Designing an antibody against a WYL domain protein

The target is a WYL domain-containing protein from Hyphomicrobiales bacteria, and the sequence here may be just one domain of it.

Target sequence: MTAERLKRAILDRRCLTAWYRGTERRFALHALGLKADGTPAAFAFQYGGGTTTNLPARGEWRCFDLDQLADIQQNGDRWRTPPNYNLARQTCLAEILLSIPER

The binder is an antibody Fv with a heavy chain (HC) and a light chain (LC), each numbered sequentially from its own start.

Starting design: VH: QVQLVQSGAEVKKPGSSVKVSCKASGYSFSDSTLNWVRQAPGQGLEWMGRIVPILDFIDYNGKFKGRVTITADKSTSTAYMELSSLRSEDTAVYYCARQARGNAAFAYWGQGTLVTVSS VL: DIVMTQTPLSLPVTPGEPASISCRSSKSLVDKNGNTLLYWYLQKPGQSPQLLIYQASNRASGVPDRFSGSGSGTDFTLKISRVEAEDVGVYYCAQSLEGQTTFGGGTKVEIK

Predicted complex (target, then binder):
């Protein structure tokens, strides 16, 4: 269920709302994979919702541990891929298993 | 504590299939990668493939792709490896192994399942 | 495919003396984040493999400090400072770069 929802969001470019570490986040999921320590994670552009720190007005790339995402829903927001999207330079995922293509 | 308990030994004829199970306990099964490794008698370790259950992502050693099917049942915390078109060269002990969170190493291994392929 | 070459294949040892095992990879095992994805396992007689060293140089929980790993890039070493009888078995290095795992051929350590 959760895996299908995440994969569909990437393939169909659907923005998501989910709870993460006590706050609701709105984001565009751009890659799924494994962190260097083997933790399954999502590389996502967060454009709305809360954080443990301040979110810049234009949004910010985040690394979400998948086991910490709850109540994942599509939210109907417009999809965006910021121009600084770069899979080779991101440090969230050591291994990328599914992603939005660059370019 | 983390445990990986595998199904019992099997004797198979050439051309048949075998399905080995690996039941996990003591950790969040869906959040950890599970690997399959085999060892022919007197030989070294050979990686066969892996599954990342939370993502339903499966990756195979190309040597075995086409003959190996790896699956998982998250509701029973059980992974499966099925090897088809068995040959005598497939006689081996088959292990499942969990990648530890924190270091990505194969820190926990099942007890192994001997599969003997003979006429 | 990344090829892992271990030497020696057989290593007879005298208890109390040091031992050293070499592992070489056909390409660098450093990932894009600077982690070295090289691992050492010990398989004692009749047992499943057990983790000794992760990411080239870090001892796994419960592993005695007589075991140490070193190296970078393509050339790696496992050292046992003083071999004990319980250290007999087959030692394997392994790489896990990009999720594919390749084991070295193994080094059998046994008491003379």
């Amino acid at each position: 269920m959760t895996a299908e929802r995440l994969k569909r969001a990437i393939l169909d470019r659907r923005c998501l709302t989910a709870w993460y570490r006590g706050t609701e986040r709105r984001f565009a999921l751009h890659a799924l994979g494994l962190k260097a320590d083997g933790t399954p994670a999502a590389f996502a552009f967060q454009y709305g919702g809360g954080t443990t720190t301040n979110l810049p007005a234009r949004g910010e790339w985040r690394c979400f541990d998948l086991d910490q995402l709850a109540d994942i829903q599509q939210n109907g927001d417009r999809w965006r891929t910021p121009p600084n999207y770069n899979l080779a330079r991101q440090t969230c995922l050591a291994e990328i298993l599914l992603s939005i293509p660059e370019r | 504590q983390v445990q990986l308990v595998q199904s019992g030994a099997e004797v198979k004829k050439p051309g048949s299939s075998v399905k080995v199970s690996c039941k996990a306990s003591g950790y969040s099964f869906s959040d950890s990668t599970l690997n399959w490794v085999r060892q022919a008698p007197g030989q070294g370790l050979e990686w066969m493939g892996r599954i990342v259950p939370i993502l339903d992502f499966i990756d195979y050693n190309g040597k075995f792709k086409g003959r190996v099917t790896i699956t998982a049942d998250k509701s029973t915390s059980t992974a499966y490896m099925e090897l088809s078109s068995l040959r005598s060269e497939d006689t081996a002990v088959y292990y499942c192994a969990r990648q530890a969170r924190g270091n990505a190493a194969f820190a926990y291994w099942g007890q192994g399942t001997l599969v003997t392929v003979s006429s | 495919d990344i090829v892992m070459t271990q030497t020696p294949l057989s290593l007879p040892v005298t208890p109390g003396e040091p031992a050293s095992i070499s592992c070489r990879s056909s390409k660098s095992l450093v990932d894009k984040n600077g982690n070295t994805l090289l691992y050492w396992y010990l398989q004692k007689p009749g047992q499943s493999p057990q983790l000794l060293i992760y990411q080239a140089s870090n001892r796994a929980s419960g592993v005695p400090d007589r075991f140490s790993g070193s190296g970078s890039g393509t050339d790696f070493t496992l050292k046992i400072s003083r071999v004990e009888a319980e250290d007999v078995g087959v030692y394997y290095c392994a790489q896990s770069l990009e999720g594919q795992t390749t084991f070295g051929g193994g080094t059998k350590v046994e008491i003379k």

The site spans helices, strands and loops. It includes the nonpolar target residues L32, L34, P40, L66 and L97, the acidic D37, D67 and E95, and a loop running through Q90 and T91. Nothing here is measured: all structures and effects on binding are computed predictions. Each design is built on the best so far, the incumbent, and compared with it.

We begin with HC T33Y, in CDR-H1, where the threonine only grazes target L34. Where this mutation is made, predicted affinity falls sharply. The model cannot place the variant reliably on the target, so there are no new contacts to read. A tyrosine ring may simply need more room than this position offers.

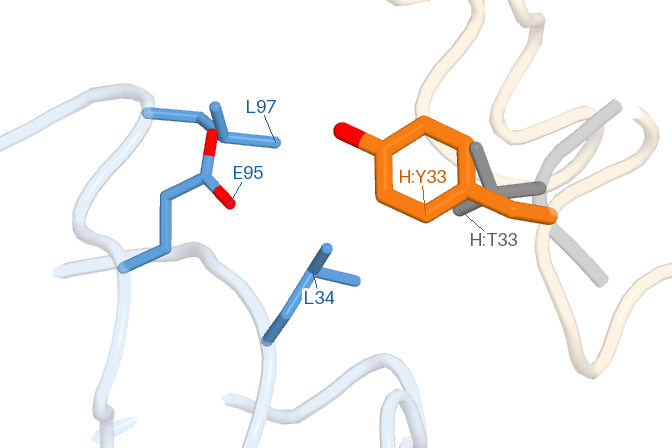
HC T33Y near target L34, E95 and L97, with the old side chain gray, the new one orange and target residues blue. Throughout, dashed lines are the polar contacts of just the one model drawn; the description keeps to bonds found in a majority of the models.

The next design combines HC L55I, HC N103D and LC N33K. HC L55, in CDR-H2, rests against target L32 and L66 and hydrogen-bonds through its backbone to target K7. HC N103 brushes target D37, and LC N33 brushes target A94. What the trio does, basically, is greatly reduce predicted binding. No dependable complex emerges. Branching nearer the backbone at HC 55, or an acid beside target D37, could be responsible, but we cannot separate the mutations.

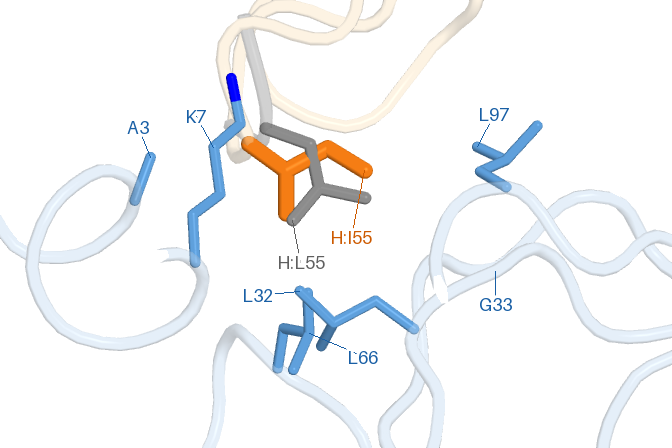
HC L55I with target K7, L32 and L66 among its neighbors.

LC N35M changes a CDR-L1 asparagine in faint contact with target A36. The way I read the prediction, it is a non-event for binding. The methionine finds no lasting partner, which suggests that the position is peripheral. The starting design remains the incumbent.

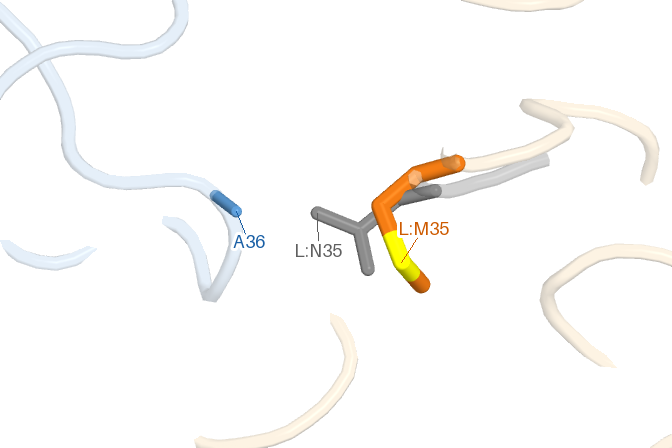
LC N35M beside target A36.

In the same loop, LC N33L replaces the asparagine that brushes target A94. In its presence, modelled binding appears enhanced, and this becomes the incumbent. The leucine settles against target T91 and A94. Both offer methyl groups, which probably suit a hydrocarbon side chain better than an amide that prefers water.

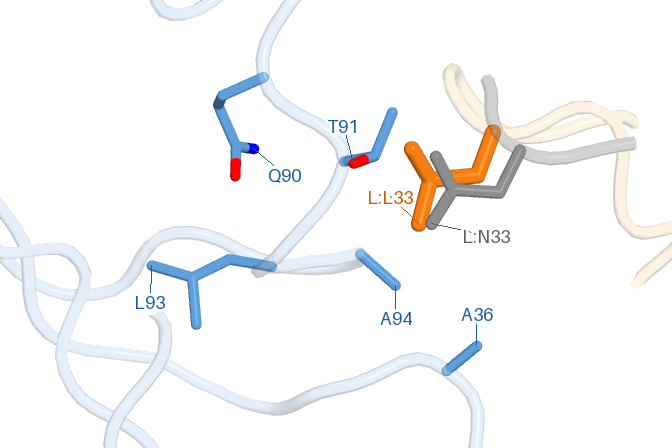
LC N33L with target T91, L93 and A94.

HC A104F enlarges a CDR-H3 alanine that lightly meets target A36, D37 and G38. It seems from the model that this variant binds less strongly than the incumbent. The ring reaches target L34 and A94, HC D31 gains contact with target P40, and the LC G99 backbone hydrogen-bonds to target E95. However, HC R101 loses its salt bridge to target D67. The bulk may shift the binder at a cost that the added contacts cannot repay.

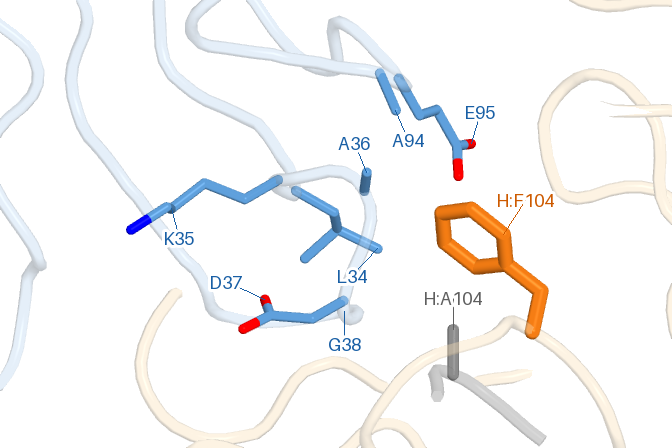
HC A104F among target L34, D37, G38 and A94.

Now consider HC D31Y. This CDR-H1 aspartate lies against target D67, putting like charges close together. Where tyrosine takes its place, predicted affinity is preserved, and the incumbent stays. The ring contacts target L66 and D67, and HC V52 gains contact with target L34, while HC I54 parts from target L66. That exchange may explain why removing a repulsion brings no clear benefit.

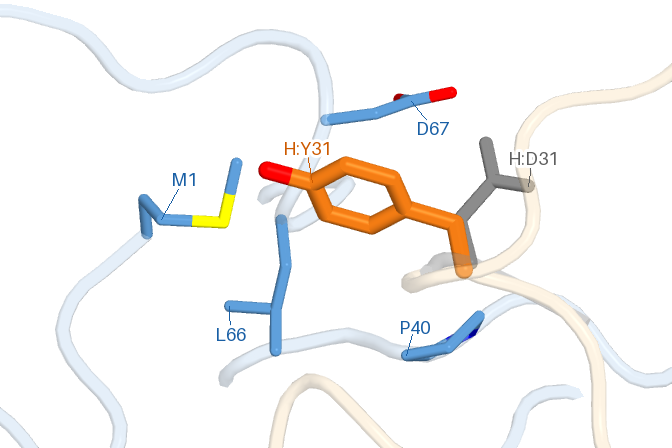
HC D31Y near target P40, L66 and D67.

LC K32H returns us to CDR-L1. The lysine hydrogen-bonds to the target L93 backbone in the starting design, but in the incumbent it only skims target L87, Q90, L93, A94 and I96. What this mutation does is boost predicted binding, giving a new incumbent. Histidine hydrogen-bonds to the backbone of target Q90 and L93 and to the Q90 side chain, and it leans on target A94. A compact, polar ring probably fits this loop better than a long, flexible lysine.

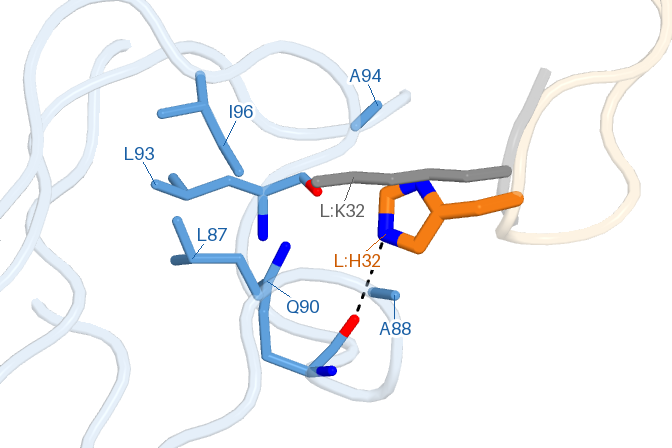
LC K32H beside target Q90, L93 and A94.

LC E98G removes a CDR-L3 glutamate that just reaches target E95. As I see it, the prediction makes this immaterial to binding, and it is not kept. Glycine is just as marginal a contact, so the acids may be too loosely associated to repel much.

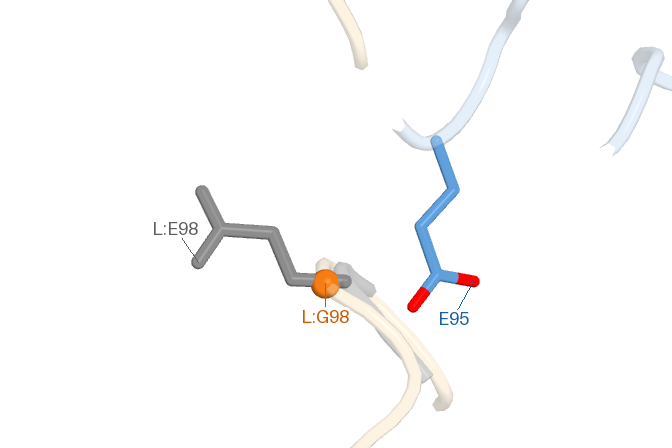
LC E98G near target E95.

The following design joins LC D31N, N35I and E98G, whose original residues graze target A94, A36 and E95, respectively. With all three present, computed binding appears unaffected, and none is kept. The replacements touch the same partners just as lightly, as we would expect at the rim of an interface.

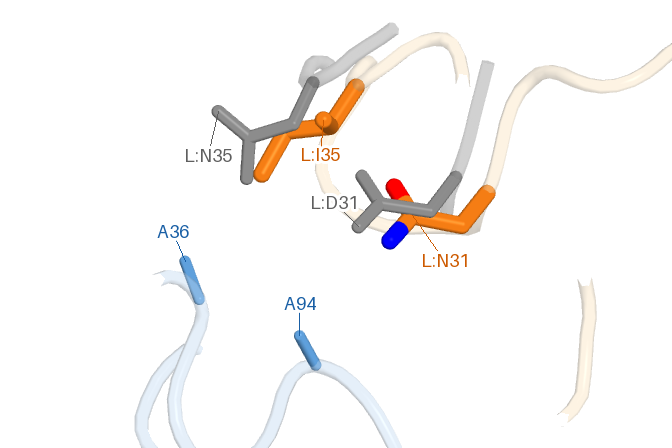
LC D31N and N35I with target A36 and A94.

Next come HC L55W, HC F57L and LC G99K. HC L55 has its contacts with target K7, L32 and L66, HC F57 lies against target L97, and LC G99 is at the fringe of target E95. It seems that this variant binds far less strongly than the incumbent in the model, which finds no trustworthy arrangement for it. Enlarging one CDR-H2 side chain while shrinking another could spoil the fit to the target's leucines, though the LC lysine may also contribute.

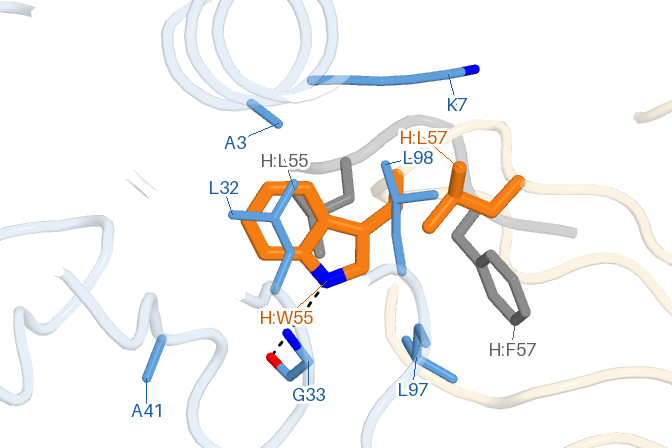
HC L55W and F57L near target K7, L32 and L97.

HC R50N replaces the CDR-H2 arginine that forms a salt bridge with target E95. Where this mutation is made, predicted affinity plunges, and the binder's position becomes uncertain. Asparagine is short and neutral, so it presumably cannot stand in for the charge pair.

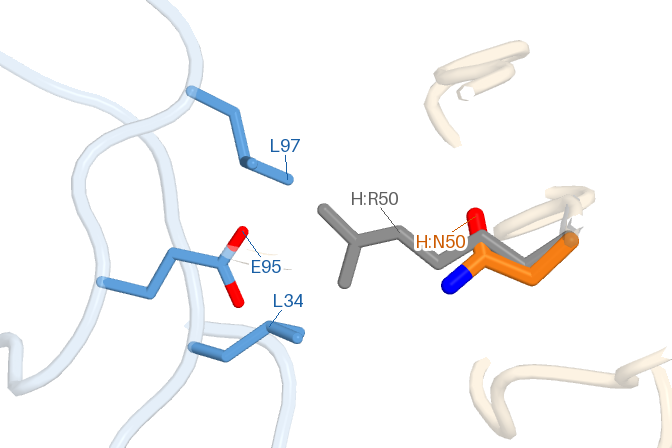
HC R50N laid onto the earlier design's pose, with target L34, E95 and L97.

HC R50E puts an acid in place of that same salt-bridging arginine. What it does is cut predicted binding drastically, again leaving no reliable complex. Glutamate could repel target E95, but the neutral replacement also fares very badly, so losing the arginine is the simpler explanation.

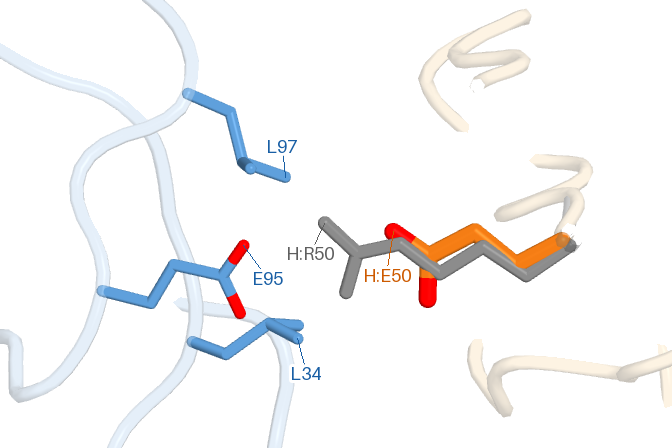
HC R50E laid onto the earlier design's pose, with target L34, E95 and L97.

Another design combines HC D31Y, HC V52L and LC D31N. HC D31 sits against the like-charged target D67, HC V52 skims target L34, P40 and L97, and LC D31 grazes target A94. The way I read the model, this is a gain for binding, and all three mutations enter the incumbent. HC Y31 contacts target L66 and D67, HC L52 reaches target P40, and LC N31 stays marginal. HC I54 lets go of target L66 and D67. The longer leucine may fill space beside the proline, and the other mutations have appeared in neutral designs. Still, V52L is never tested alone, so the credit belongs to the combination.

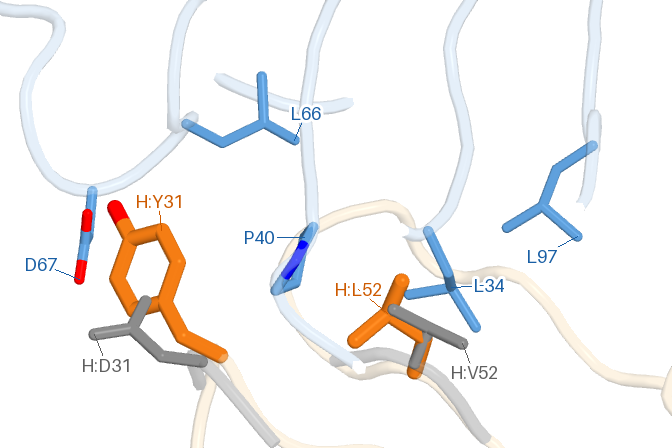
HC D31Y and V52L with target L34, P40, L66 and D67.

HC Y31T then exchanges the tyrosine lying against target L66 and D67 for a smaller residue. In its presence, predicted binding appears unchanged, so tyrosine stays. Threonine contacts target P40 and D67, and HC I54 regains target L66 and D67. Meanwhile HC D56 loses target A3, and HC A104 loses target D37. HC 31 and 54 seem able to share this surface, making an aromatic ring optional.

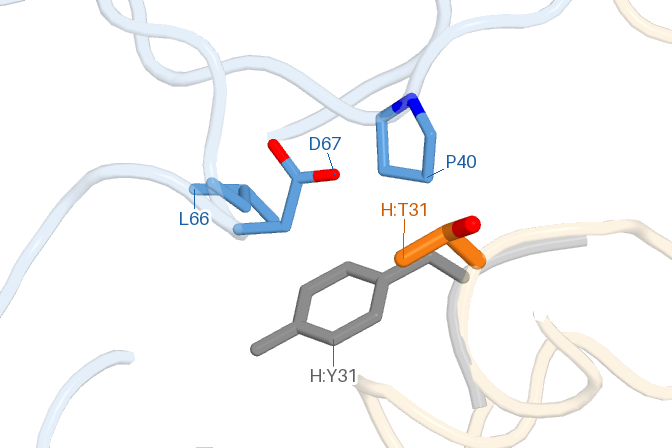
HC Y31T beside target P40, L66 and D67.

Now take LC H32F, N35I and E98G together. The histidine hydrogen-bonds to target Q90 and L93 and touches A94, while the other residues graze target A36 and E95. It seems that this variant binds less strongly than the incumbent, by prediction. Phenylalanine keeps the A94 contact but cannot make the hydrogen bonds, and the other replacements remain marginal. Since those appeared earlier in a neutral design, losing the histidine's polar atoms is the likeliest cause, though it is not isolated.

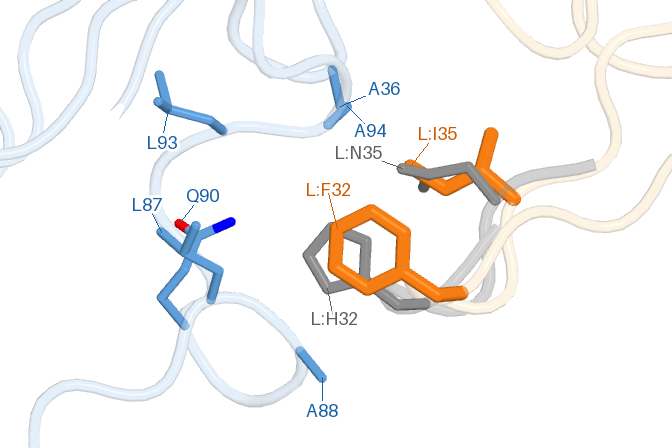
LC H32F and N35I with target A36, Q90, L93 and A94.

HC N103T alters the CDR-H3 asparagine that brushes target D37. Where it is made, computed affinity holds steady, and the incumbent stands. Threonine has the same faint contact, suggesting that this side chain contributes little. HC I54 slips off target P40 without evident cost.

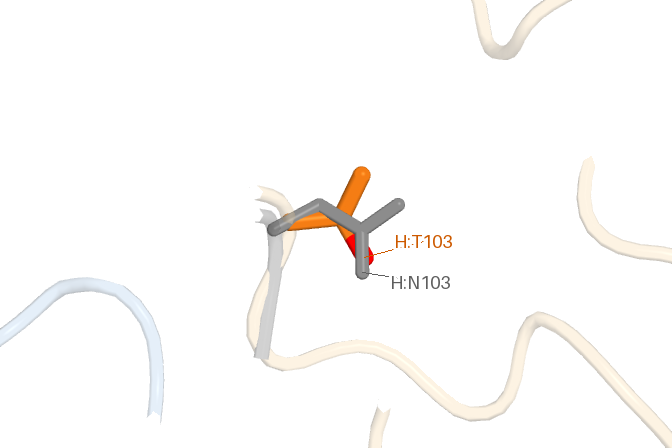
HC N103T, with no target residue close enough to be drawn.

LC E98G comes up again on the present incumbent, whose glutamate still only skirts target E95. What it does, basically, is leave predicted binding as it was, and it is not adopted. Glycine is equally peripheral, supporting the idea that this side chain is dispensable.

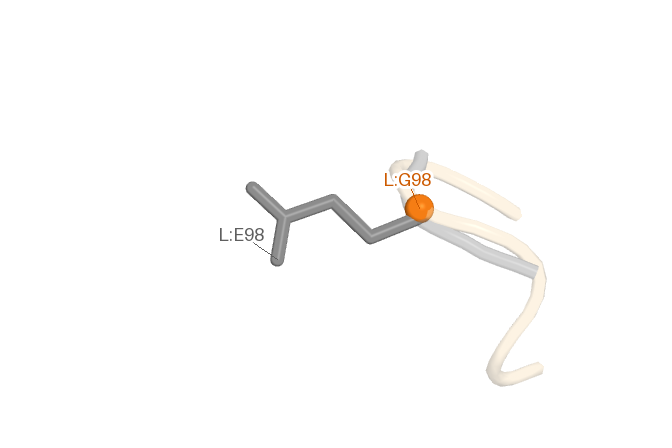
LC E98G, with no target residue near enough to be shown.

HC I54L, HC L55Y and LC N31G are made together. HC I54 rests on target P40, HC L55 engages target K7, L32 and L66, and LC N31 grazes target A94. As I see the prediction, this is a heavy loss for binding. HC L54 moves to target A3 and L66. HC Y55 touches target K7 and L32 but lacks the backbone hydrogen bond and the L66 contact, and LC G31 has no stable partner. LC H32 and L33 gain contact with target A88 and L93, respectively. Yet the hydrogen bonds from HC R101 to target T39 and from LC H32 to target L93 vanish, as does the contact of HC D56 with target A3. A reshaped CDR-H2 may unsettle the whole interface, although no single mutation can be blamed.

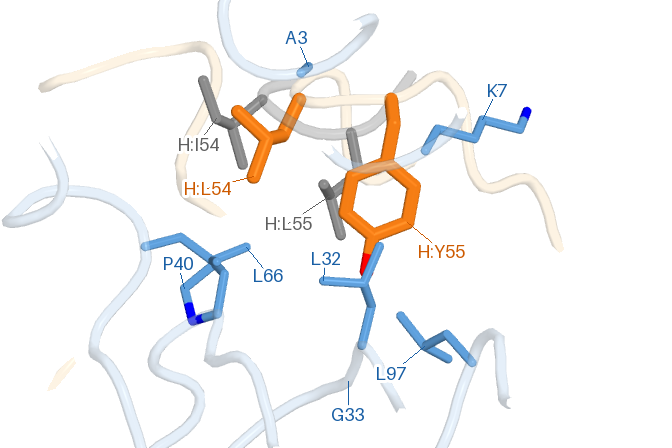
HC L55Y and I54L among target A3, K7, L32, P40 and L66.

The best design overall carries HC D31Y and V52L with LC D31N, K32H and N33L. It is predicted to bind far better than the starting design, and its interface is modelled with confidence.

Final design: VH: QVQLVQSGAEVKKPGSSVKVSCKASGYSFSYSTLNWVRQAPGQGLEWMGRILPILDFIDYNGKFKGRVTITADKSTSTAYMELSSLRSEDTAVYYCARQARGNAAFAYWGQGTLVTVSS VL: DIVMTQTPLSLPVTPGEPASISCRSSKSLVNHLGNTLLYWYLQKPGQSPQLLIYQASNRASGVPDRFSGSGSGTDFTLKISRVEAEDVGVYYCAQSLEGQTTFGGGTKVEIK

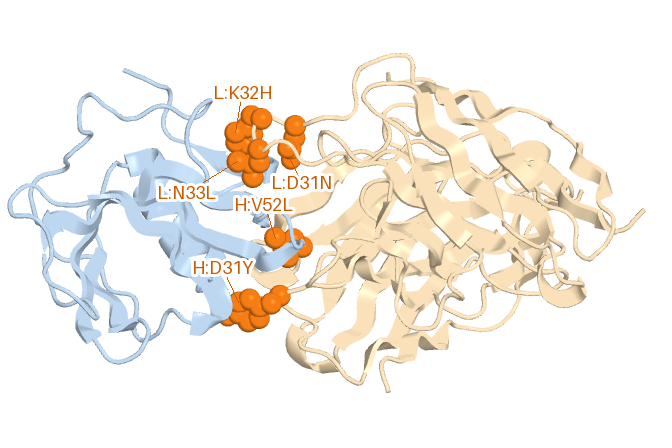
The whole final complex, with the target pale blue, the binder pale orange and side chains that differ from the start as orange spheres.

What does this target want? The predictions favor arginine at HC 50, paired with target E95, and nonpolar CDR-H2 side chains: HC L52 and I54 at target P40, HC L55 at target L32 and L66, and HC F57 at target L97. Every design that changes HC L55 fares much worse, though always alongside other mutations. CDR-H3 adds the bonds from HC R101 to target T39 and D67, and a backbone hydrogen bond from HC G102 to target D37. In CDR-L1, the predictions favor a hydrogen-bonding histidine at LC 32 for target Q90 and L93, and leucine at LC 33 for target T91 and A94.

HC 31 accepts tyrosine or threonine, and HC 103, LC 35 and LC 98 show little preference in the neutral designs. The predictions argue against replacing HC R50, putting bulky rings at HC 33 or 104, or giving up the hydrogen bonds of LC H32.